Reading an antibody interface with ribosomal protein uL23

A phenylalanine near the end of the target chain offers a large aromatic ring from a loop, beside a hydrophobic patch built from helices. The target is large ribosomal subunit protein uL23 from Azotobacter vinelandii, and the binder is an antibody Fv. All structures and outcomes here are computed predictions, with no experiment behind them.

Target sequence: MNQERVFKVLLGPHISEKATVLAESKKQFVFKVATDATKLEIKKAVEALFDVKVANVTTLNVQGKTKRTVRGLGKRNDWKKAYVALQPGQDLDFASSAE

Starting design: VH: QITLKESGPTLVKPTQTLTLTCTFSGFSLSTSRVYDSWIRQPPGKALEWLALITYNLVYENNPSLKSRLTVTKDTSKNQVVLTMTNMDPVDTATYYCARQYSGGYFDYWGQGTLVTVSS VL: DIQMTQSPSSLSTSVGDRVTITCRASQGIDNRLAWYQQKPGKAPKLLIYEASKLQSGVASRFSGSGSGTDFTFTISSLQPEDVATYFCQQAYTWVPTFGQGTKLEIK

In silico complex, binder last:
Amino acid sequence: MNQERVFKVLLGPHISEKATVLAESKKQFVFKVATDATKLEIKKAVEALFDVKVANVTTLNVQGKTKRTVRGLGKRNDWKKAYVALQPGQDLDFASSAE
Amino acid sequence: QITLKESGPTLVKPTQTLTLTCTFSGFSLSTSRVYDSWIRQPPGKALEWLALITYNLVYENNPSLKSRLTVTKDTSKNQVVLTMTNMDPVDTATYYCARQYSGGYFDYWGQGTLVTVSS
Amino acid sequence: DIQMTQSPSSLSTSVGDRVTITCRASQGIDNRLAWYQQKPGKAPKLLIYEASKLQSGVASRFSGSGSGTDFTFTISSLQPEDVATYFCQQAYTWVPTFGQGTKLEIK
């Protein structure tokens, strides 16, 4: 995957929740991703940007909310959320490895 | 103790290319997984992010600056270098280098270097 | 880009008073917000990250709260060394953006 696509797949460094979504209490990282991003693209983008090994990617499409505006009702665009689990011994918080 | 220090010219003429170097101390760019950013502050104005470079040497620029910016990293010298082409008086600002968490927060900053662009 | 708007632009108050500064994002940014302190002639210092988490080595009188679009920064009891300009910054997108700052003075 080329460098240009990497920054288009992950829409930011957003890690909103370190939710335990499995019975195993595994740490997962949440990203906002492009709606056309595949699980493989998300895996490669996370590995390239954070220099980690990804164990699993799960995606969820989120429907945009209707919002009142000065000119009437508007709808925000749909977006996609990715839940990324890392291989054992990996972490995205690189400040924790600094002195 | 972690410190960052910007170095380079303090006066440049319009159209010239600015090159600034950030030197890290107390912290190794070769063994640490941090991003490095350049951020500027025009006198009396808000901070403006310019560019980042990852530890995988992937970089991104502020799109408003239309590829005037190049950022490189030399881990053997513990340095990050910003190059900014076609300088203009509006680019007069204090230029900072900053260490960045993967979450996008800047935990260590250099003291900054004022760059004045004038004839 | 996500615009960050701070209020007030400046504030003058007494030692020991509670200080409140607000920051509003032009779109939802979850909890991806930081607060920085910038003393005159110095670089910014990170105080708060992820809206409410205190950076290591930062005094406990500083705190932050909020999510979505509306965020608040609080100094529980103002100290003389807290004279500075305070900035918010969103970390939701790859291009971070900063608030215009709130200048805090004593008296």

Binder residues carry HC or LC for heavy or light chain, and unprefixed residues, such as that phenylalanine, F94, are the target's. Numbering is sequential along each chain. Each variant is made from and compared with the template, the best design so far.

Problem: What does HC Y55S/LC R32N do in CDR-H2 and CDR-L1?

Solution: It is predicted to be neutral. HC S55 gives up tyrosine's hydrogen bond to the F50 backbone and its packing against F50, D51 and F94, while LC N32 trades I15 for H14. The pose shifts, and new hydrogen bonds from CDR-H1 to D93 may compensate.

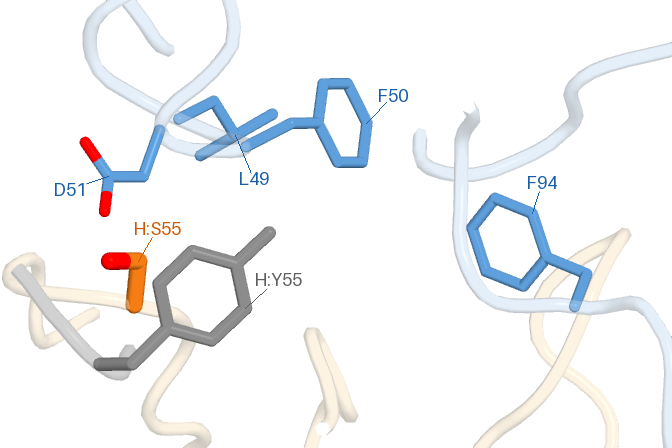
HC Y55S beside L49, F50, D51 and F94, with the old side chain gray, the new one orange and target residues blue. Only one of the repeated predictions is pictured each time, with dashes for its possible hydrogen bonds; only those that persist from model to model count as bonds in the text.

Problem: How does HC V34K/HC V58F/LC W94M fare?

Solution: The predicted effect is strongly negative, and no reliable pose emerges. In the template, LC W94 of CDR-L3 lies against F7, L10 through P13 and L49, and hydrogen-bonds to the L10 backbone. Methionine lacks that broad ring and its donor, a plausible cause, though either HC swap could contribute.

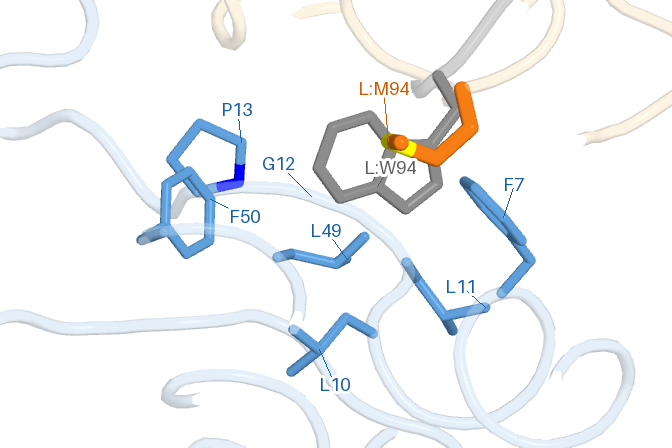
LC W94M among F7, L10 through P13, L49 and F50.

Problem: What about HC V34F/HC Y55D/LC T93L?

Solution: This variant is predicted to be very harmful and cannot be placed with confidence. HC V34 and LC T93 only graze the target, whereas HC Y55 rests on F50, D51 and F94. Since serine is tolerated there in the first variant, repulsion between aspartate and D51, or bulk from the other swaps, may be responsible.

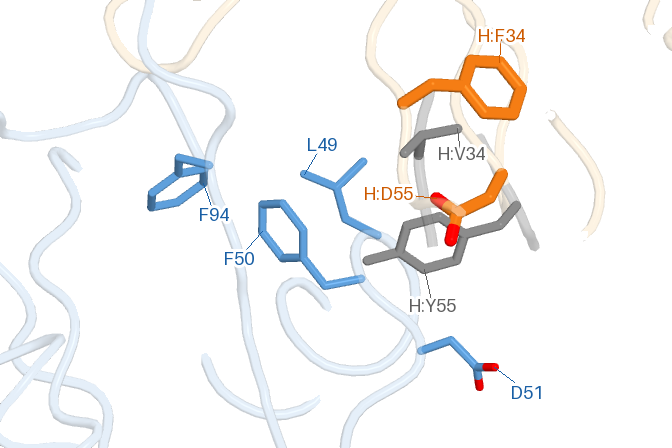
HC V34F/Y55D near L49, F50, D51 and F94.

Problem: What follows from two new phenylalanines, HC T54F/Y101F?

Solution: They are predicted to impair binding severely, leaving no trustworthy pose. HC T54 only brushes L49 and may lack room for a ring. HC Y101, against F94 and A95, loses just its hydroxyl, but the two effects cannot be separated.

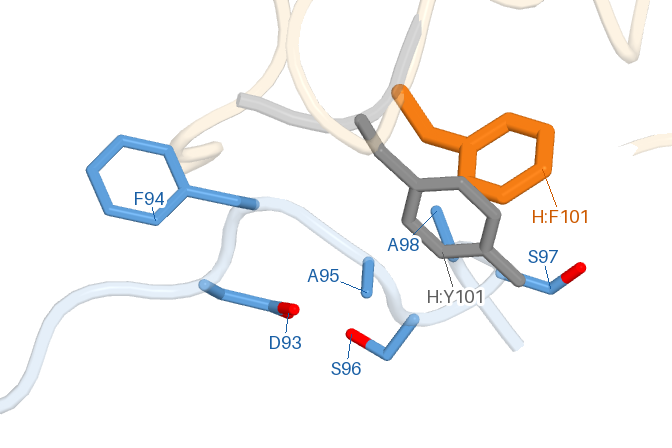
HC Y101F beside the stretch from D93 to A98.

Problem: Does removing a CDR-H3 charge with HC D107N matter?

Solution: The swap is predicted to be harmless. Aspartate skims A95, while asparagine hydrogen-bonds to the S96 backbone. Salt bridges form elsewhere as HC R33 loses its bonds to the F50 and D91 backbones, perhaps an even exchange.

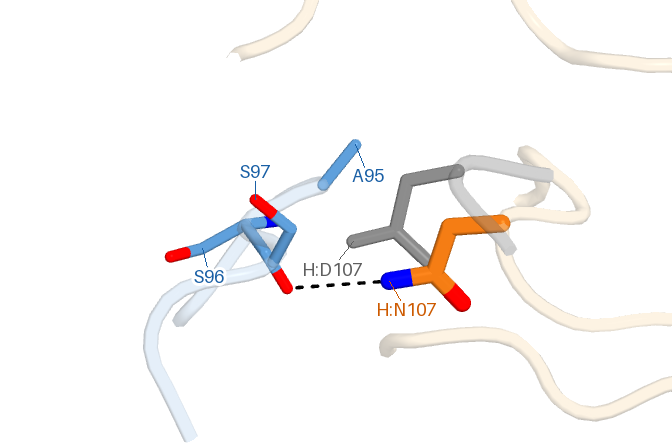
HC D107N with A95, S96 and S97.

Problem: What does HC V34G/E60L do in CDR-H1 and CDR-H2?

Solution: It is predicted to be beneficial and becomes the template. HC L60 meets F7 as glutamate does, but a nonpolar side chain probably suits that ring better. HC G34 drops valine's faint touch on F94. The pose shifts, bringing HC V58 against L49 and HC Y59 against Q3, and either swap could be responsible.

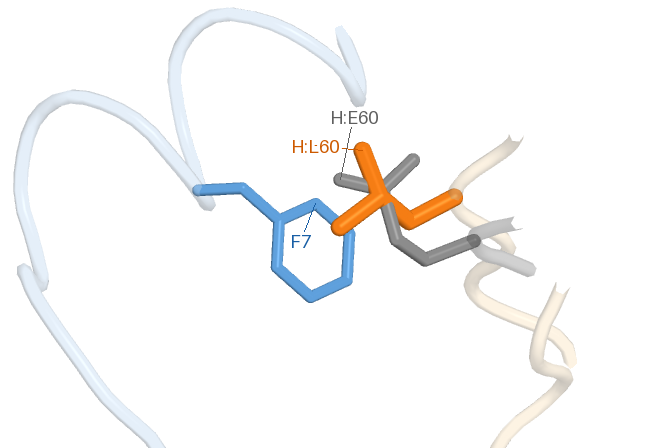
HC E60L with F7.

Problem: How does LC D30A in CDR-L1 fare?

Solution: The predicted effect is negligible. A salt bridge to target K32 gives way to a slight touch on I15 as the pose moves. The bridge apparently contributes little, as is common when water competes for the charges.

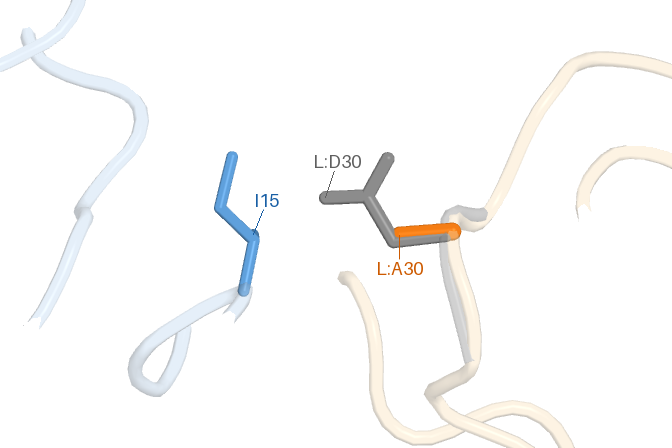
LC D30A near I15, with the old binder laid onto the new pose.

Problem: And an alanine in CDR-H3, HC D107A?

Solution: This is predicted to be neutral. Aspartate lies against S97 and alanine makes no lasting contact, so that interaction seems dispensable.

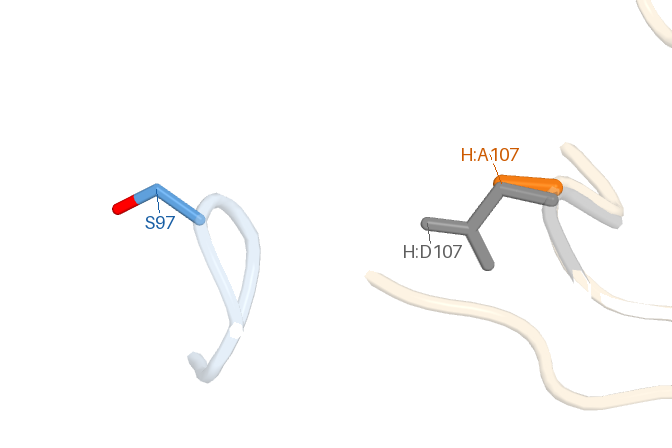
HC D107A with S97.

Problem: What comes of LC Y49S/T93A, in the framework and CDR-L3?

Solution: The pair is predicted to be harmless. LC position 49 has no stable target contact either way, and LC A93 skirts L11, G12 and P13 just as threonine does.

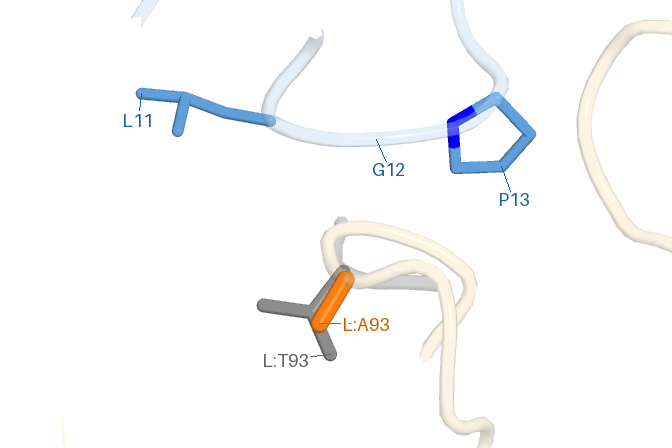
LC T93A beside L11, G12 and P13.

Problem: What does a larger ring, HC Y35W, do in CDR-H1?

Solution: Predicted binding is about unchanged, so the template stays. Tryptophan presses against L49, F50 and F94, where tyrosine now only brushes the first two. Losses elsewhere, including the salt bridge from HC R33 to D93, may offset this.

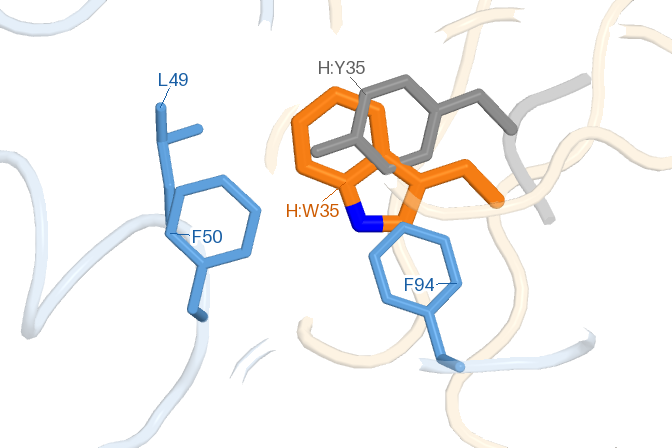
HC Y35W with L49, F50 and F94.

Problem: What if that swap comes within HC Y35W/HC N56T/LC D30E?

Solution: The set is predicted to be slightly helpful, and all three swaps enter the template. HC T56 keeps asparagine's contacts with the A48 backbone and D51, adding a hydrogen bond to the L49 backbone and packing against L49 and F50. HC W35 also covers those two, while LC E30 loses the bridge to target K32. Threonine is a plausible contributor, but is never tested alone.

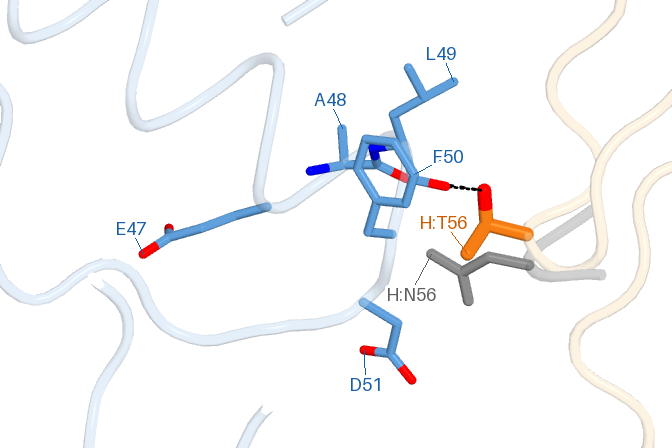
HC N56T along E47 through D51.

Problem: How does HC V58M/HC D107Q/LC W94S compare?

Solution: It is predicted to be highly deleterious, with no dependable pose. Serine cannot span F7 and L11 through P13 as LC W94 does, and other swaps at HC position 107 are tolerated. Yet both variants lacking this tryptophan also enlarge HC V58, here against Q3, F7 and L49, so the blame remains unresolved.

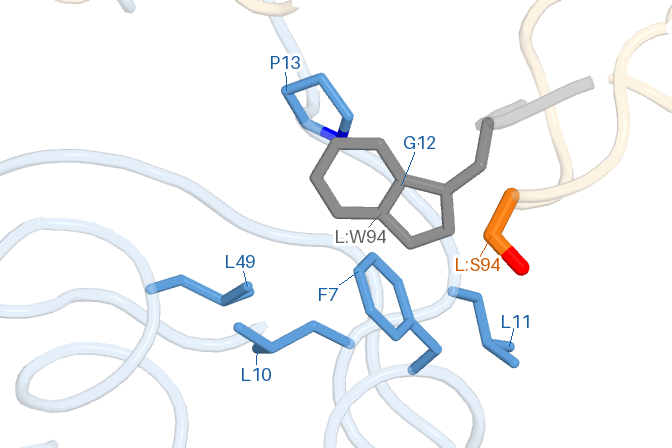
LC W94S among F7, L10 through P13 and L49.

Problem: Does adding a charge to CDR-H2 with HC L57D matter?

Solution: It is predicted to be neutral. Both side chains scarcely reach Q3, so the charge probably stays in water.

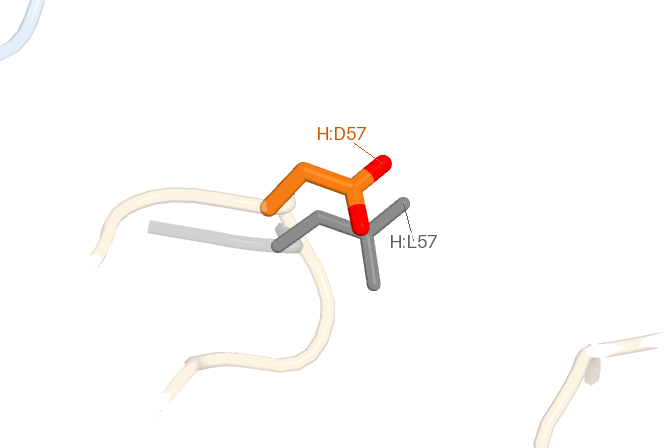
HC L57D, with no target residue close enough to draw.

Problem: What happens with HC Y55S/Y59K/D107L?

Solution: The predicted effect is negative. HC S55 loses the hold on F50, and HC K59 keeps its backbone hydrogen bond to Q3 but loses the packing there. HC L107 stays marginal, and the pose shifts. Since HC Y55S is tolerated earlier, the cost may lie in shedding both rings, or in the changed template.

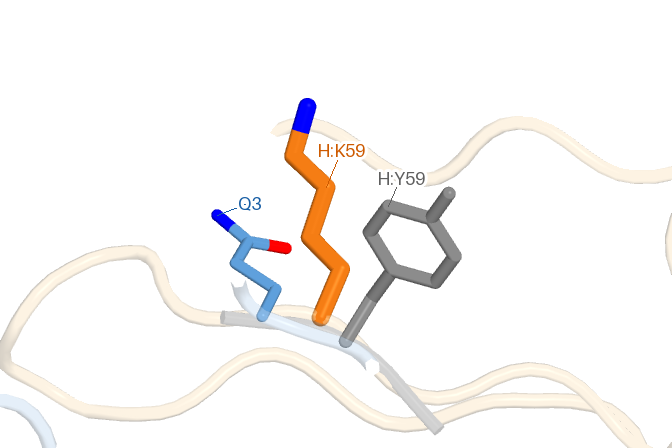
HC Y59K with Q3.

Problem: What does LC R32L do in CDR-L1?

Solution: It is predicted to improve binding and is carried into the template. Both arginine and leucine lie against I15, but leucine probably matches that nonpolar side chain without the cost of partly burying a charge. HC Y101 also regains contact with A95.

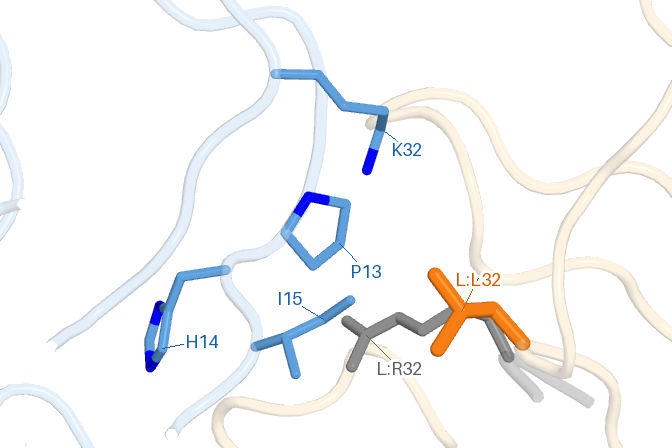
LC R32L beside target P13, H14, I15 and K32.

Problem: How does HC W35I/LC L32N/LC Y92E fare?

Solution: It is predicted to be harmful, with some doubt. HC I35 loses L49, F50 and F94, and LC N32 leaves I15 for a glancing touch on H14. LC E92 turns a marginal contact into a salt bridge with target K32, which seems not to repay the lost packing.

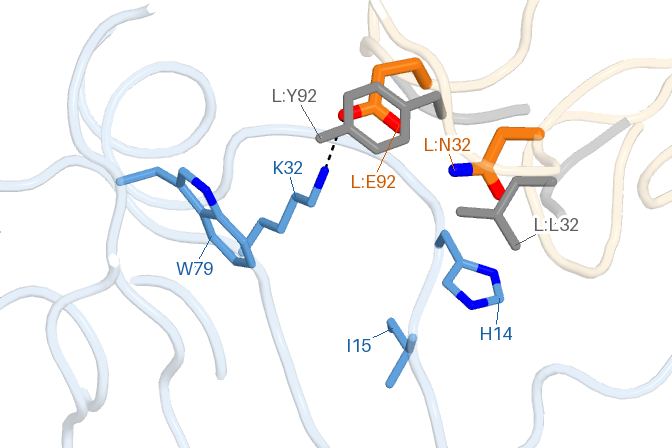
LC L32N/Y92E with target H14, I15, K32 and W79.

Problem: What does HC S32Q/Y101V do in CDR-H1 and CDR-H3?

Solution: The predicted effect is probably negative. HC position 32 makes no steady contact with either side chain. HC Y101 rests on A95 and S96, while valine merely grazes D93 and F94, so shorter reach may explain the result.

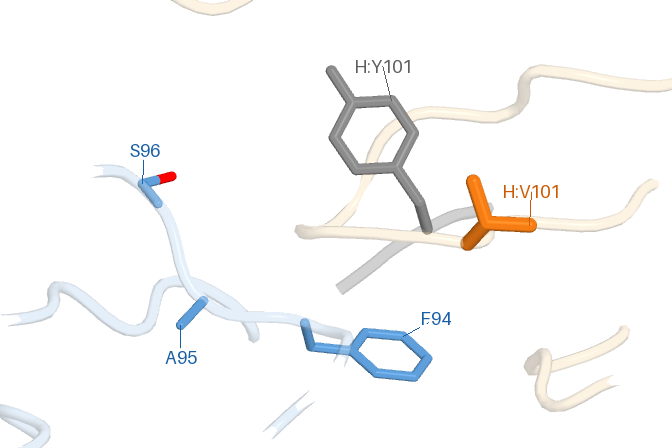
HC Y101V with F94, A95 and S96.

The best design overall carries HC V34G/Y35W/N56T/E60L and LC D30E/R32L. It is predicted to bind far better than the start, with moderate confidence in its modelled interface.

Final design: VH: QITLKESGPTLVKPTQTLTLTCTFSGFSLSTSRGWDSWIRQPPGKALEWLALITYTLVYLNNPSLKSRLTVTKDTSKNQVVLTMTNMDPVDTATYYCARQYSGGYFDYWGQGTLVTVSS VL: DIQMTQSPSSLSTSVGDRVTITCRASQGIENLLAWYQQKPGKAPKLLIYEASKLQSGVASRFSGSGSGTDFTFTISSLQPEDVATYFCQQAYTWVPTFGQGTKLEIK

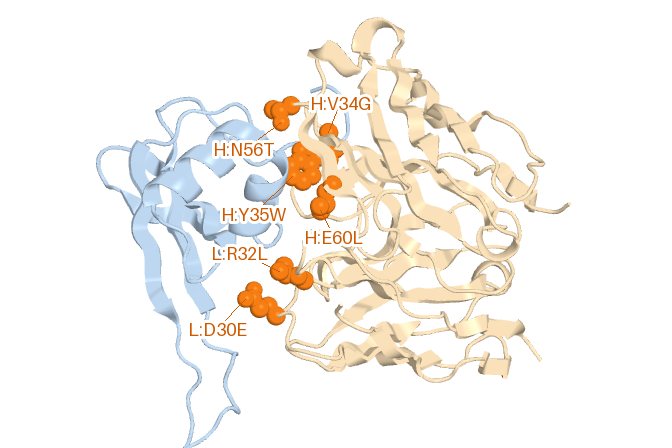
The final complex, with the target pale blue, the binder pale orange and side chains that differ from the start as orange spheres.

What, then, does this target want? The predictions favor nonpolar cover for its hydrophobic residues, with hydrogen bonds to the nearby backbone. Leucine at LC 32, against I15, has the clearest support. Leucine at HC 60, against F7, is favored together with glycine at HC 34. Threonine at HC 56 and tryptophan at HC 35 cover L49 and F50 as part of a smaller joint gain.

The predictions also favor keeping LC W94 across F7 and L10 through P13, compact HC V58 beside F7, and the tyrosines at HC 55, 59 and 101, although that evidence comes from combined swaps. They argue against stripping several of these rings at once and, less certainly, against bulk at HC 34 or 54. HC 57 and 107 tolerate changes of charge, and a salt bridge to target K32 appears a poor substitute for hydrophobic packing.